Scientist: What kind of surface does this binder cover?

Colleague: Mostly exposed strands, with parts of nearby loops. Greasy side chains form much of it and lysines are scattered among them, so a binder meets both nonpolar patches and positive charge. The protein is elongation factor 1-beta from a Thermoplasmatales archaeon, and the binder is a nanobody.

Scientist: These are the two chains, with residues counted straight along each one rather than by an antibody numbering scheme.
Target: MGKVAIKFKLMPSDVSLNLESIKEQADKIMPHYAKIVKKEISPVAFGLKALFLTVVMPDQSPDEIVEKLEKIEGIESVTVEEVGLI
Starting nanobody: QVQLVESGGGLVQAGGSLRLSCAASGSTSNILDMGWYRQAPGKQRELVAVIPFDGSTTYADSVEGRSTISSDNAKNTVYLQLSSLKPEDTAVYYCNAIEFDEDRFGGGLDYWGQGTQVTVSS

This is the structural model for those sequences.
């Protein structure tokens, strides 16, 4: 069964959002078929940071995960940045 | 780095049972799959059972119905219960783990234990 790694970018709606606390919320909402293997907070522009999550999951649509992550309070948008085959 | 240590092998009569254990240590948080392989003298190493992080287990046909793979995540340990053992099951049993490779996006790293001998006498 093939698995993929997908990197998601989570953009906060407010520059003051504590992205460290969002890491823990991401763990709680992740479906059982998916595993977060890396969490990284990095600058994306002009004093703005985003949370990047690398998730290993079956080779299927990431839409459920995107929808769950978008519901985290304070997250404005979630986009897929990179996909790799494992 | 992940280190794997197998235990539970030994000599058993045909029809008997054994439980093999594989304890993982080191940096275990990104292990994706753990499993068991075996290698009889003069043969290639073959899959026995795999348990991925999501619990969707897979068994080789040769052991299906006679083996159960399970995990104890609190102990970072995977077990292989073998029953109704046959002389053909005689082999060195190896634990395997696949870790996500942080240095190469989408890659995996294989780790192997030293093996534990299972000998089934008739």
């Amino acid at each position: 069964m093939g698995k993929v790694a997908i990197k998601f970018k989570l953009m906060p709606s407010d520059v003051s959002l504590n992205l460290e606390s969002i890491k823990e919320q991401a763990d709680k909402i992740m479906p059982h078929y998916a595993k977060i293997v890396k969490k990284e907070i990095s600058p994306v522009a002009f004093g703005l940071k985003a949370l990047f999550l690398t998730v290993v999951m079956p080779d299927q649509s990431p839409d459920e995960i995107v929808e769950k992550l978008e519901k985290i309070e304070g997250i404005e948008s979630v986009t897929v940045e990179e996909v790799g085959l494992i | 780095q992940v280190q794997l240590v197998e235990s539970g092998g030994g000599l058993v009569q045909a029809g008997g049972s054994l439980r093999l254990s594989c304890a993982a240590s080191g940096s275990t948080s990104n292990i994706l799959d753990m499993g068991w392989y075996r290698q009889a003298p003069g043969k290639q190493r073959e899959l026995v059972a795999v348990i991925p992080f999501d619990g969707s287990t897979t068994y080789a046909d040769s052991v299906e119905g006679r083996s159960t793979i399970s995990s104890d995540n609190a102990k970072n340990t995977v077990y292989l219960q073998l029953s109704s053992l046959k002389p053909e099951d005689t082999a060195v049993y190896y634990c395997n783990a696949i870790e996500f490779d942080e240095d190469r996006f989408g890659g995996g790293l294989d780790y192997w234990g030293q093996g534990t001998q299972v000998t089934v006498s008739s």

Colleague: Keep in mind that nothing here was tested in the lab: the structures are computed, and so is every effect on binding.

Scientist: The first design combines D to Y at position 54, S to E at position 56 and R to N at position 104. What do the old residues do?

Colleague: D54, in CDR2, only grazes the target's H32 and Y33. S56 in CDR2 and R104 in CDR3 have no steady contact. Together the mutations are predicted to improve binding, so all three enter the baseline. Y54 now lies against H32 and Y33, while E56 and N104 still touch nothing steadily. The larger aromatic side chain probably helps, but the three changes can't be separated.

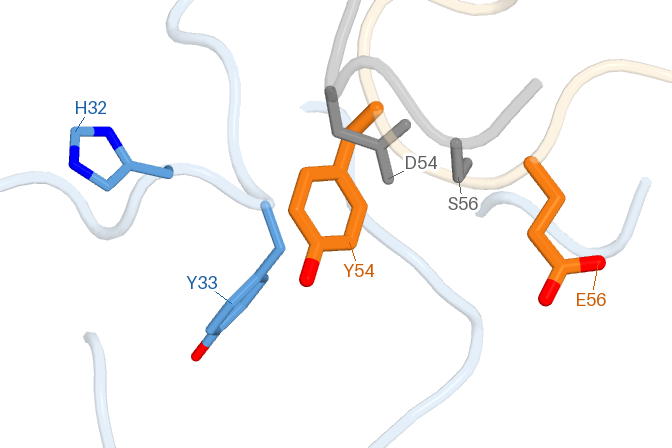
D54Y and S56E beside the target's H32 and Y33, with the old side chains in gray, the new ones in orange and the target in blue. In every panel, a dashed line is a polar contact in that particular model; the text goes by what most predictions agree on, which may be fewer bonds.

Scientist: On that baseline, consider F to R at position 105.

Colleague: F105, in CDR3, nestles among the target's A5, I6, K7, T54, E82, V83 and G84. Swapping it for arginine is predicted to impair binding severely, and the baseline stays put. The model no longer settles on a way for the pair to dock, so R105 has no contacts worth reading. A likely reason is that a charged side chain is a poor substitute for a greasy ring here, even with E82 nearby.

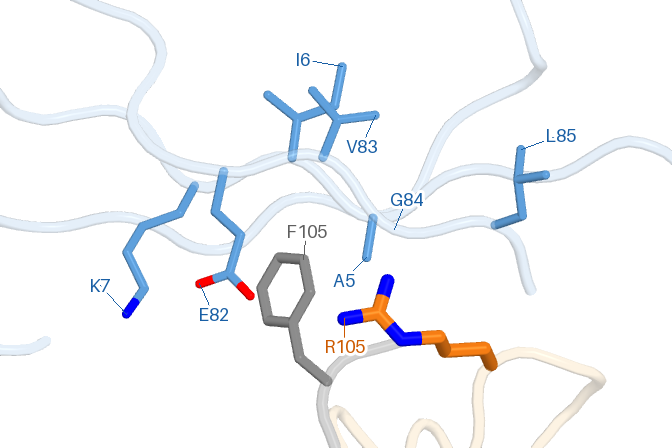
F105R laid onto the earlier design's pose, near the target's A5, I6, K7, E82, V83, G84 and L85.

Scientist: Then three at once: S to T at position 29, F to W at position 53 and Y to G at position 54.

Colleague: S29, in CDR1, hydrogen-bonds through its backbone to the target's K35. F53, in CDR2, rests against K3, Y33, A34, K35 and V56, and Y54 covers H32 and Y33. This combination is predicted to impair binding by a wide margin, so none of it is kept. T29 retains the backbone bond, but W53 reaches only A34 and K35, and G54 has little left to offer H32 and Y33. Lost side-chain contact in CDR2 is a plausible cause, though the trial can't say which mutation matters most.

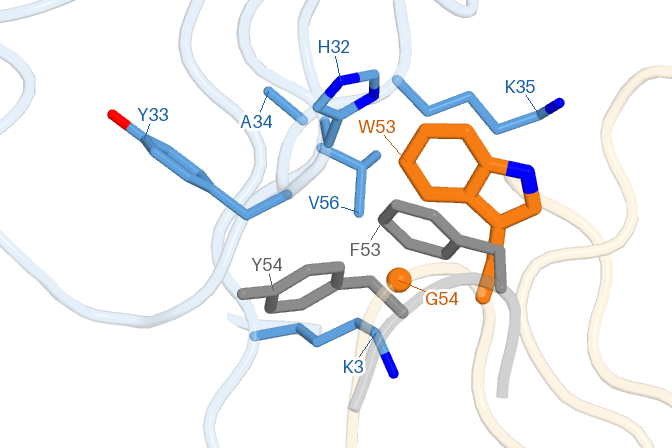
F53W and Y54G with the target's K3, H32, Y33, A34, K35 and V56.

Scientist: What about G to F at position 106?

Colleague: G106, in CDR3, lightly touches the target's A5, L85 and I86. Binding is predicted to be strongly impaired by the phenylalanine, which leaves the baseline unchanged. F106 makes only a slight contact with L85. The bulk may simply not fit where a glycine sat.

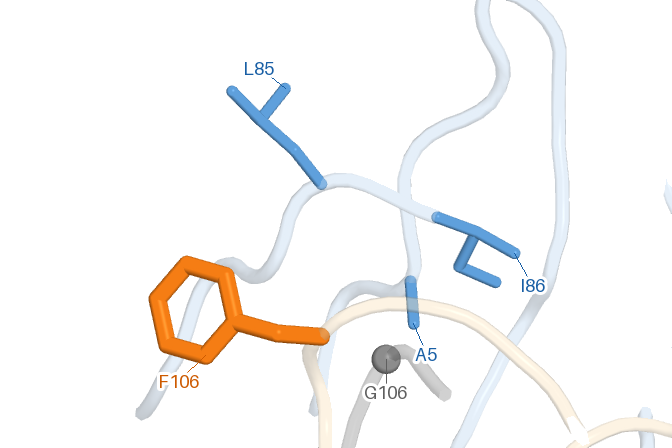
G106F near the target's A5, L85 and I86.

Scientist: Back to position 105, this time F to E.

Colleague: The baseline still has F105 among A5, I6, K7, T54, E82, V83 and G84, so the new negative charge would arrive near both a lysine and a glutamate. It is predicted to impair binding drastically, and F105 remains. Again no dependable docked arrangement emerges. Since arginine fares just as badly in kind, the likelier problem is losing the nonpolar ring, not choosing the wrong sign of charge.

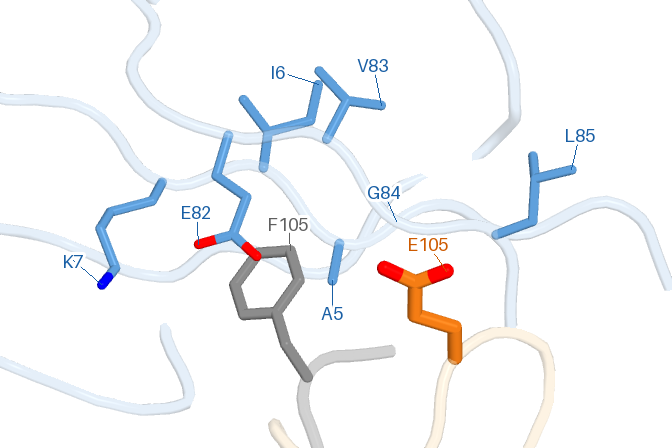
F105E laid onto the earlier design's pose, with the target's A5, I6, K7, E82, V83, G84 and L85.

Scientist: And F to Q at position 100?

Colleague: F100 is another CDR3 ring, set against the target's A5, V37, T54, V56 and I86. With glutamine there, the design is predicted to impair binding badly, and the mutation is dropped. The predicted complex loses its definition, so Q100's contacts can't be trusted. Glutamine is polar and has no ring, which probably suits this largely nonpolar patch poorly.

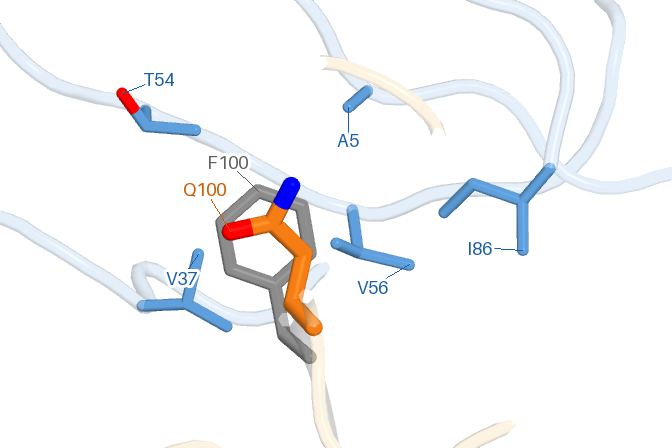
F100Q beside the target's A5, V37, T54, V56 and I86.

Scientist: Now Y to D at position 54, F to Y at position 100 and G to P at position 106, all together.

Colleague: Y54 lies on H32 and Y33, F100 on A5, V37, T54, V56 and I86, and G106 brushes A5, L85 and I86. The trio is predicted to impair binding, though less severely than the last few designs, and the baseline holds. D54 forms a salt bridge with the target's K3, but D33 of the binder gives up its own bridge to that lysine. Y100 keeps V37 and V56, P106 meets L85, and E102 pairs with K38. F105 shifts too, losing I6 and K7 while gaining K3 and V4. One charge pairing replacing another may bring little net gain, but no single mutation can be blamed.

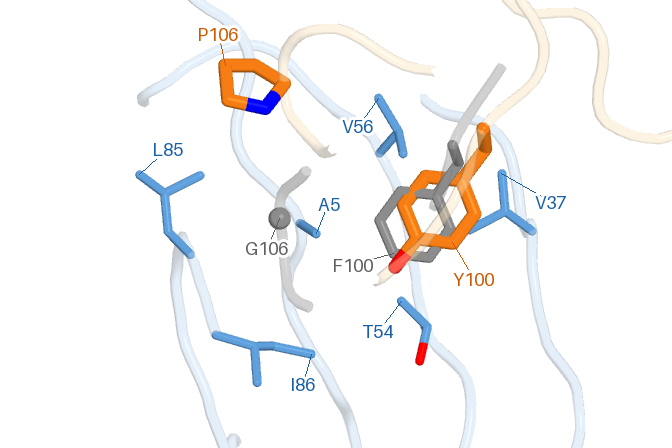
F100Y and G106P with the target's A5, V37, T54, V56, L85 and I86.

Scientist: Another trio: I to D at position 31, E to Y at position 102 and F to R at position 105.

Colleague: I31, in CDR1, grazes K35, E102 in CDR3 grazes V37, and F105 fills its usual patch from A5 to K7 and around T54 and E82 to G84. A large loss of binding is predicted: the combination is expected to impair it, and nothing carries over. No reliable docking remains to interpret. F105R has already done this much harm alone, so it may suffice as an explanation, leaving the effects of I31D and E102Y unknown.

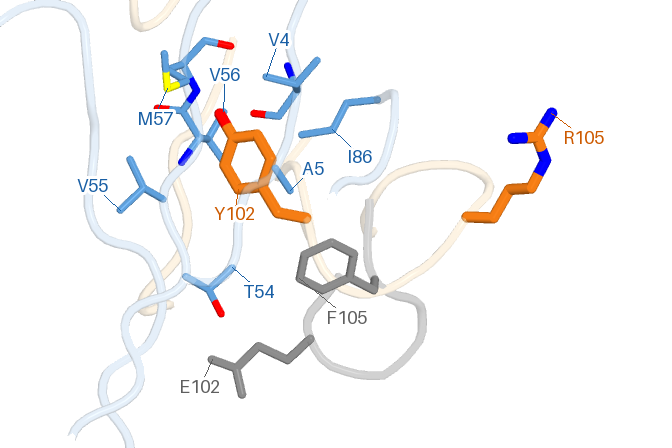
F105R and E102Y laid onto the earlier design's pose, near the target's V4, A5, T54, V55, V56, M57 and I86.

Scientist: Next, Y to E at position 54 with F to I at position 100.

Colleague: Y54 covers H32 and Y33, and F100 sits on A5, V37, T54, V56 and I86. The pair is predicted to impair binding heavily, so the baseline keeps both aromatics. The model can't place the altered binder with any certainty. Isoleucine is nonpolar but lacks a ring, which may matter at position 100, but the change at 54 came with it.

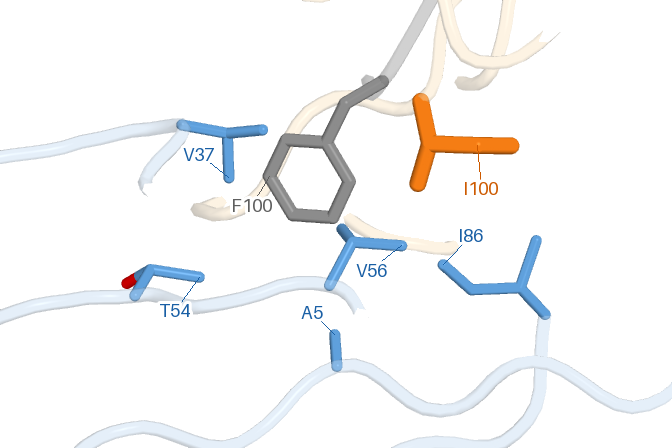
F100I laid onto the earlier design's pose, with the target's A5, V37, T54, V56 and I86.

Scientist: Take F to Y at position 100 by itself.

Colleague: The same F100 contacts are at stake: A5, V37, T54, V56 and I86. Alone, this mutation is predicted to improve binding, and Y100 joins the baseline. It holds V37, T54, V56 and I86, letting go of A5, while E102 gains a backbone hydrogen bond to the target's K38. Tyrosine keeps the ring and adds a polar group, which probably suits a patch that includes T54.

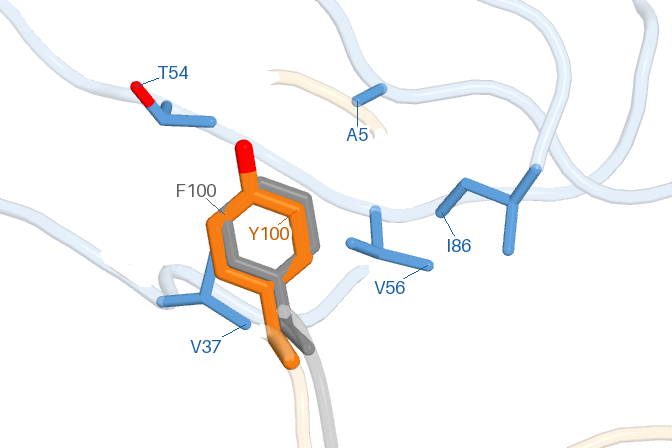
F100Y beside the target's A5, V37, T54, V56 and I86.

Scientist: With Y100 in place, try T to D at position 58.

Colleague: T58, in CDR2, has no steady contact with the target. The aspartate is predicted to leave binding about as it was, and it isn't carried forward. D58 makes no steady contact either, which fits the flat result.

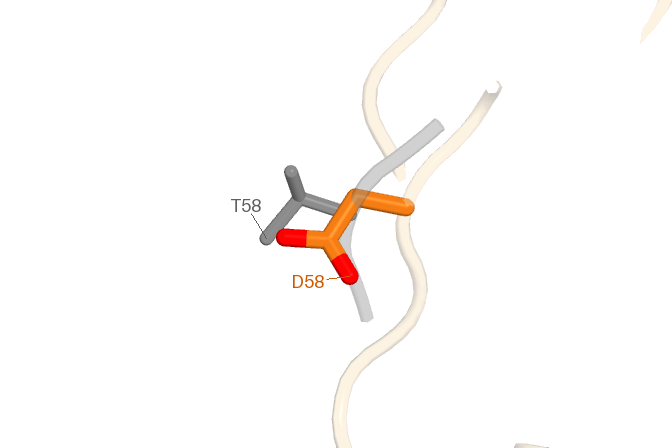
T58D, with no target residue close enough to be drawn.

Scientist: Then D to F at position 33, Y to L at position 100 and F to L at position 105.

Colleague: D33, in CDR1, forms a salt bridge with K3. Y100 covers V37, T54, V56 and I86, and F105 packs among A5, I6, K7, T54, E82 and V83. Made together, these mutations are predicted to impair binding profoundly, and all three are set aside. No trustworthy interface survives. The design gives up a charge pairing and two aromatic rings at once, any of which could contribute.

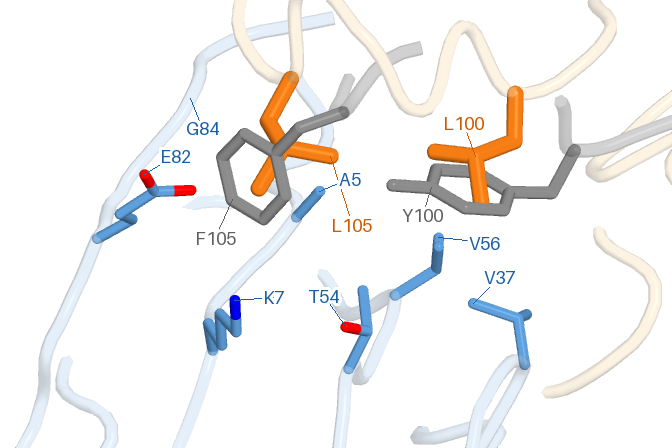
F105L and Y100L near the target's A5, K7, V37, T54, V56, E82 and G84.

Scientist: What of N to F at position 30?

Colleague: N30, in CDR1, uses its side chain to hydrogen-bond to the backbone of the target's V37, and also rests against that valine. Its replacement is predicted to impair binding greatly, so N30 stays. The docking becomes too uncertain to read. Phenylalanine's side chain can't make that hydrogen bond, a probable part of the cost.

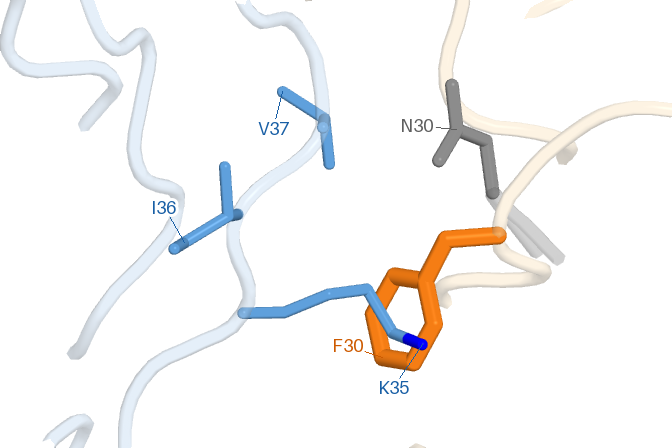
N30F laid onto the earlier design's pose, with the target's K35, I36 and V37.

Scientist: Two more nonpolar swaps: L to I at position 32 and F to L at position 53.

Colleague: L32, in CDR1, packs on V56, and F53 spreads over K3, Y33, A34, K35 and V56. The double mutation is predicted to impair binding by a large amount, leaving the baseline alone. I32 keeps V56 and adds I86, but L53 holds only K35. The smaller, ringless side chain at 53 is the likelier weakness, though neither change was tried alone.

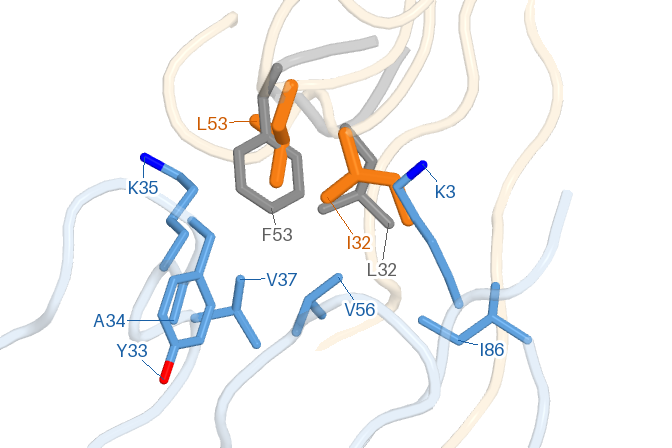
F53L and L32I with the target's K3, Y33, A34, K35, V37, V56 and I86.

Scientist: And Y to M at position 100?

Colleague: Y100 lies on V37, T54, V56 and I86. Methionine is predicted to impair binding very strongly, and Y100 is retained. Once more the model finds no dependable fit. Methionine is sizeable and nonpolar, so the missing aromatic ring looks like the best explanation.

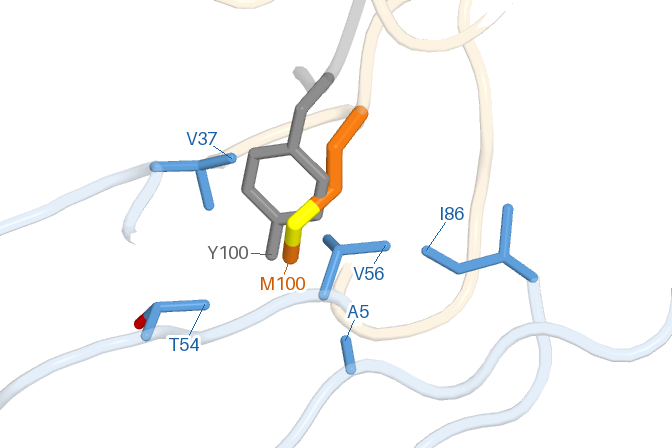
Y100M beside the target's A5, V37, T54, V56 and I86.

Scientist: Now P to A at position 52, together with T to D at position 58.

Colleague: P52, in CDR2, just touches K3, and T58 has no steady contact. The pair is predicted to improve binding, and both mutations enter the baseline. A52 now packs on the target's M1, as do V50 and E56, and D58 comes close to it. Y54 picks up K3 and lets go of H32, while F53 loses K3. The added contact with M1 may explain the gain. T58D alone made no real difference on this same baseline, so P52A matters either by itself or in partnership with it.

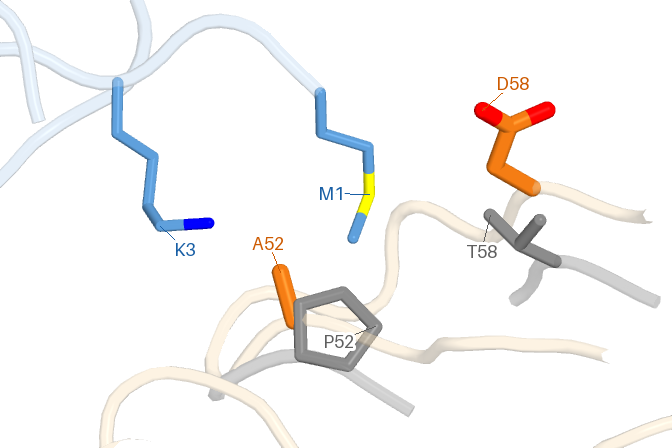
P52A and T58D near the target's M1 and K3.

Scientist: Next is E to Q at position 99.

Colleague: E99, in CDR3, has no steady target contact. Binding is predicted to stay about the same, and E99 is kept. Q99 touches nothing steadily either. The model does drop S29's backbone hydrogen bond to K35, without a clear penalty.

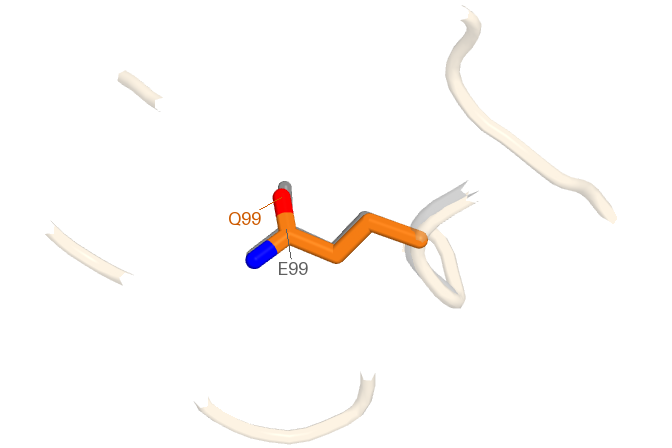
E99Q, with no target residue close enough to be drawn.

Scientist: And D to N at position 110?

Colleague: D110 is also in CDR3 and also lacks steady contact with the target. Asparagine is predicted to make no appreciable difference, so the baseline doesn't change. N110 stays clear of the target too, in keeping with that result.

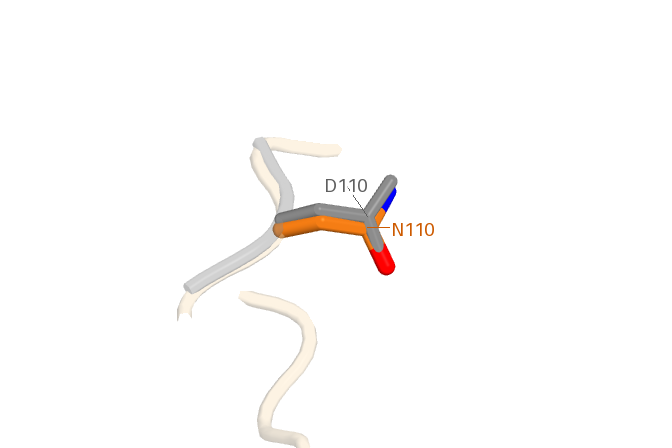
D110N, with no target residue close enough to be drawn.

Scientist: Last, G to V at position 108.

Colleague: G108, in CDR3, has no steady contact. Valine is predicted to improve binding, and it is carried forward. V108 lightly touches the target's I86. A little extra nonpolar surface may help, but so slight a contact doesn't fully explain the gain.

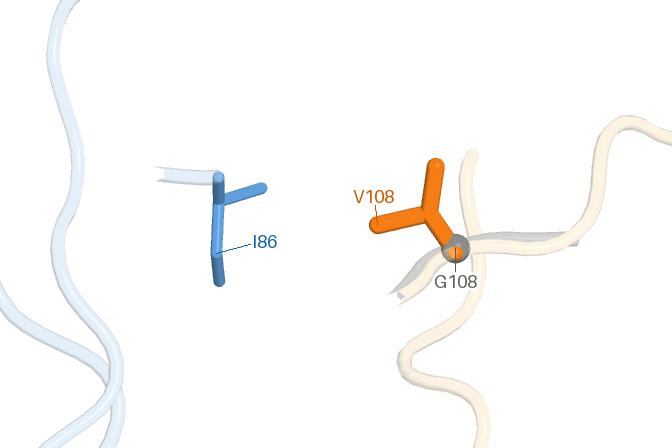
G108V beside the target's I86.

Scientist: So which design finishes best?

Colleague: That last one. It carries D54Y, S56E, R104N, F100Y, P52A, T58D and G108V, and is predicted to improve binding by a large margin over the start.
Final nanobody: QVQLVESGGGLVQAGGSLRLSCAASGSTSNILDMGWYRQAPGKQRELVAVIAFYGETDYADSVEGRSTISSDNAKNTVYLQLSSLKPEDTAVYYCNAIEYDEDNFGGVLDYWGQGTQVTVSS

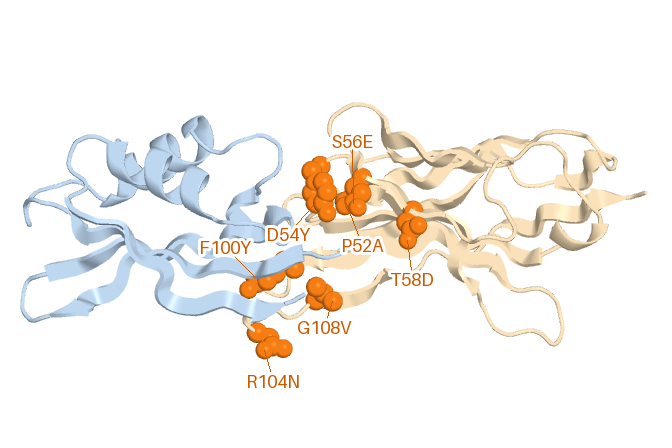
The whole final complex, with the target in pale blue, the binder in pale orange and the side chains that differ from the start as orange spheres.

Scientist: What does this target want from a binder?

Colleague: The predictions favor aromatic rings at the center. Position 105 wants phenylalanine against A5, I6, K7 and V83: either charge is predicted to ruin it, and leucine appears only in a losing trio. Position 100 wants a ring over V37, V56 and I86, with tyrosine favored over phenylalanine; glutamine and methionine fail alone, while isoleucine and leucine fail in combinations.

Scientist: And around that center?

Colleague: Keep N30 for its hydrogen bond to V37's backbone. F53 and Y54 look valuable as broad aromatic contacts, and D33 as a partner for K3, but their replacements were only tried in combinations, so that advice is less certain. L32 packs on V56, and its own importance is untested. A small residue at 52 seems to open contact with M1, shown only alongside D58.

Scientist: What should be avoided?

Colleague: Bulk at position 106, where phenylalanine is predicted to be very harmful; proline was only seen in a losing trio. Positions 99 and 110 tolerate the swaps tried, so they offer little leverage. Position 108 favors valine over glycine. Overall, the predictions favor keeping the rings on the greasy patch, and using charge at the edges, where the lysines are.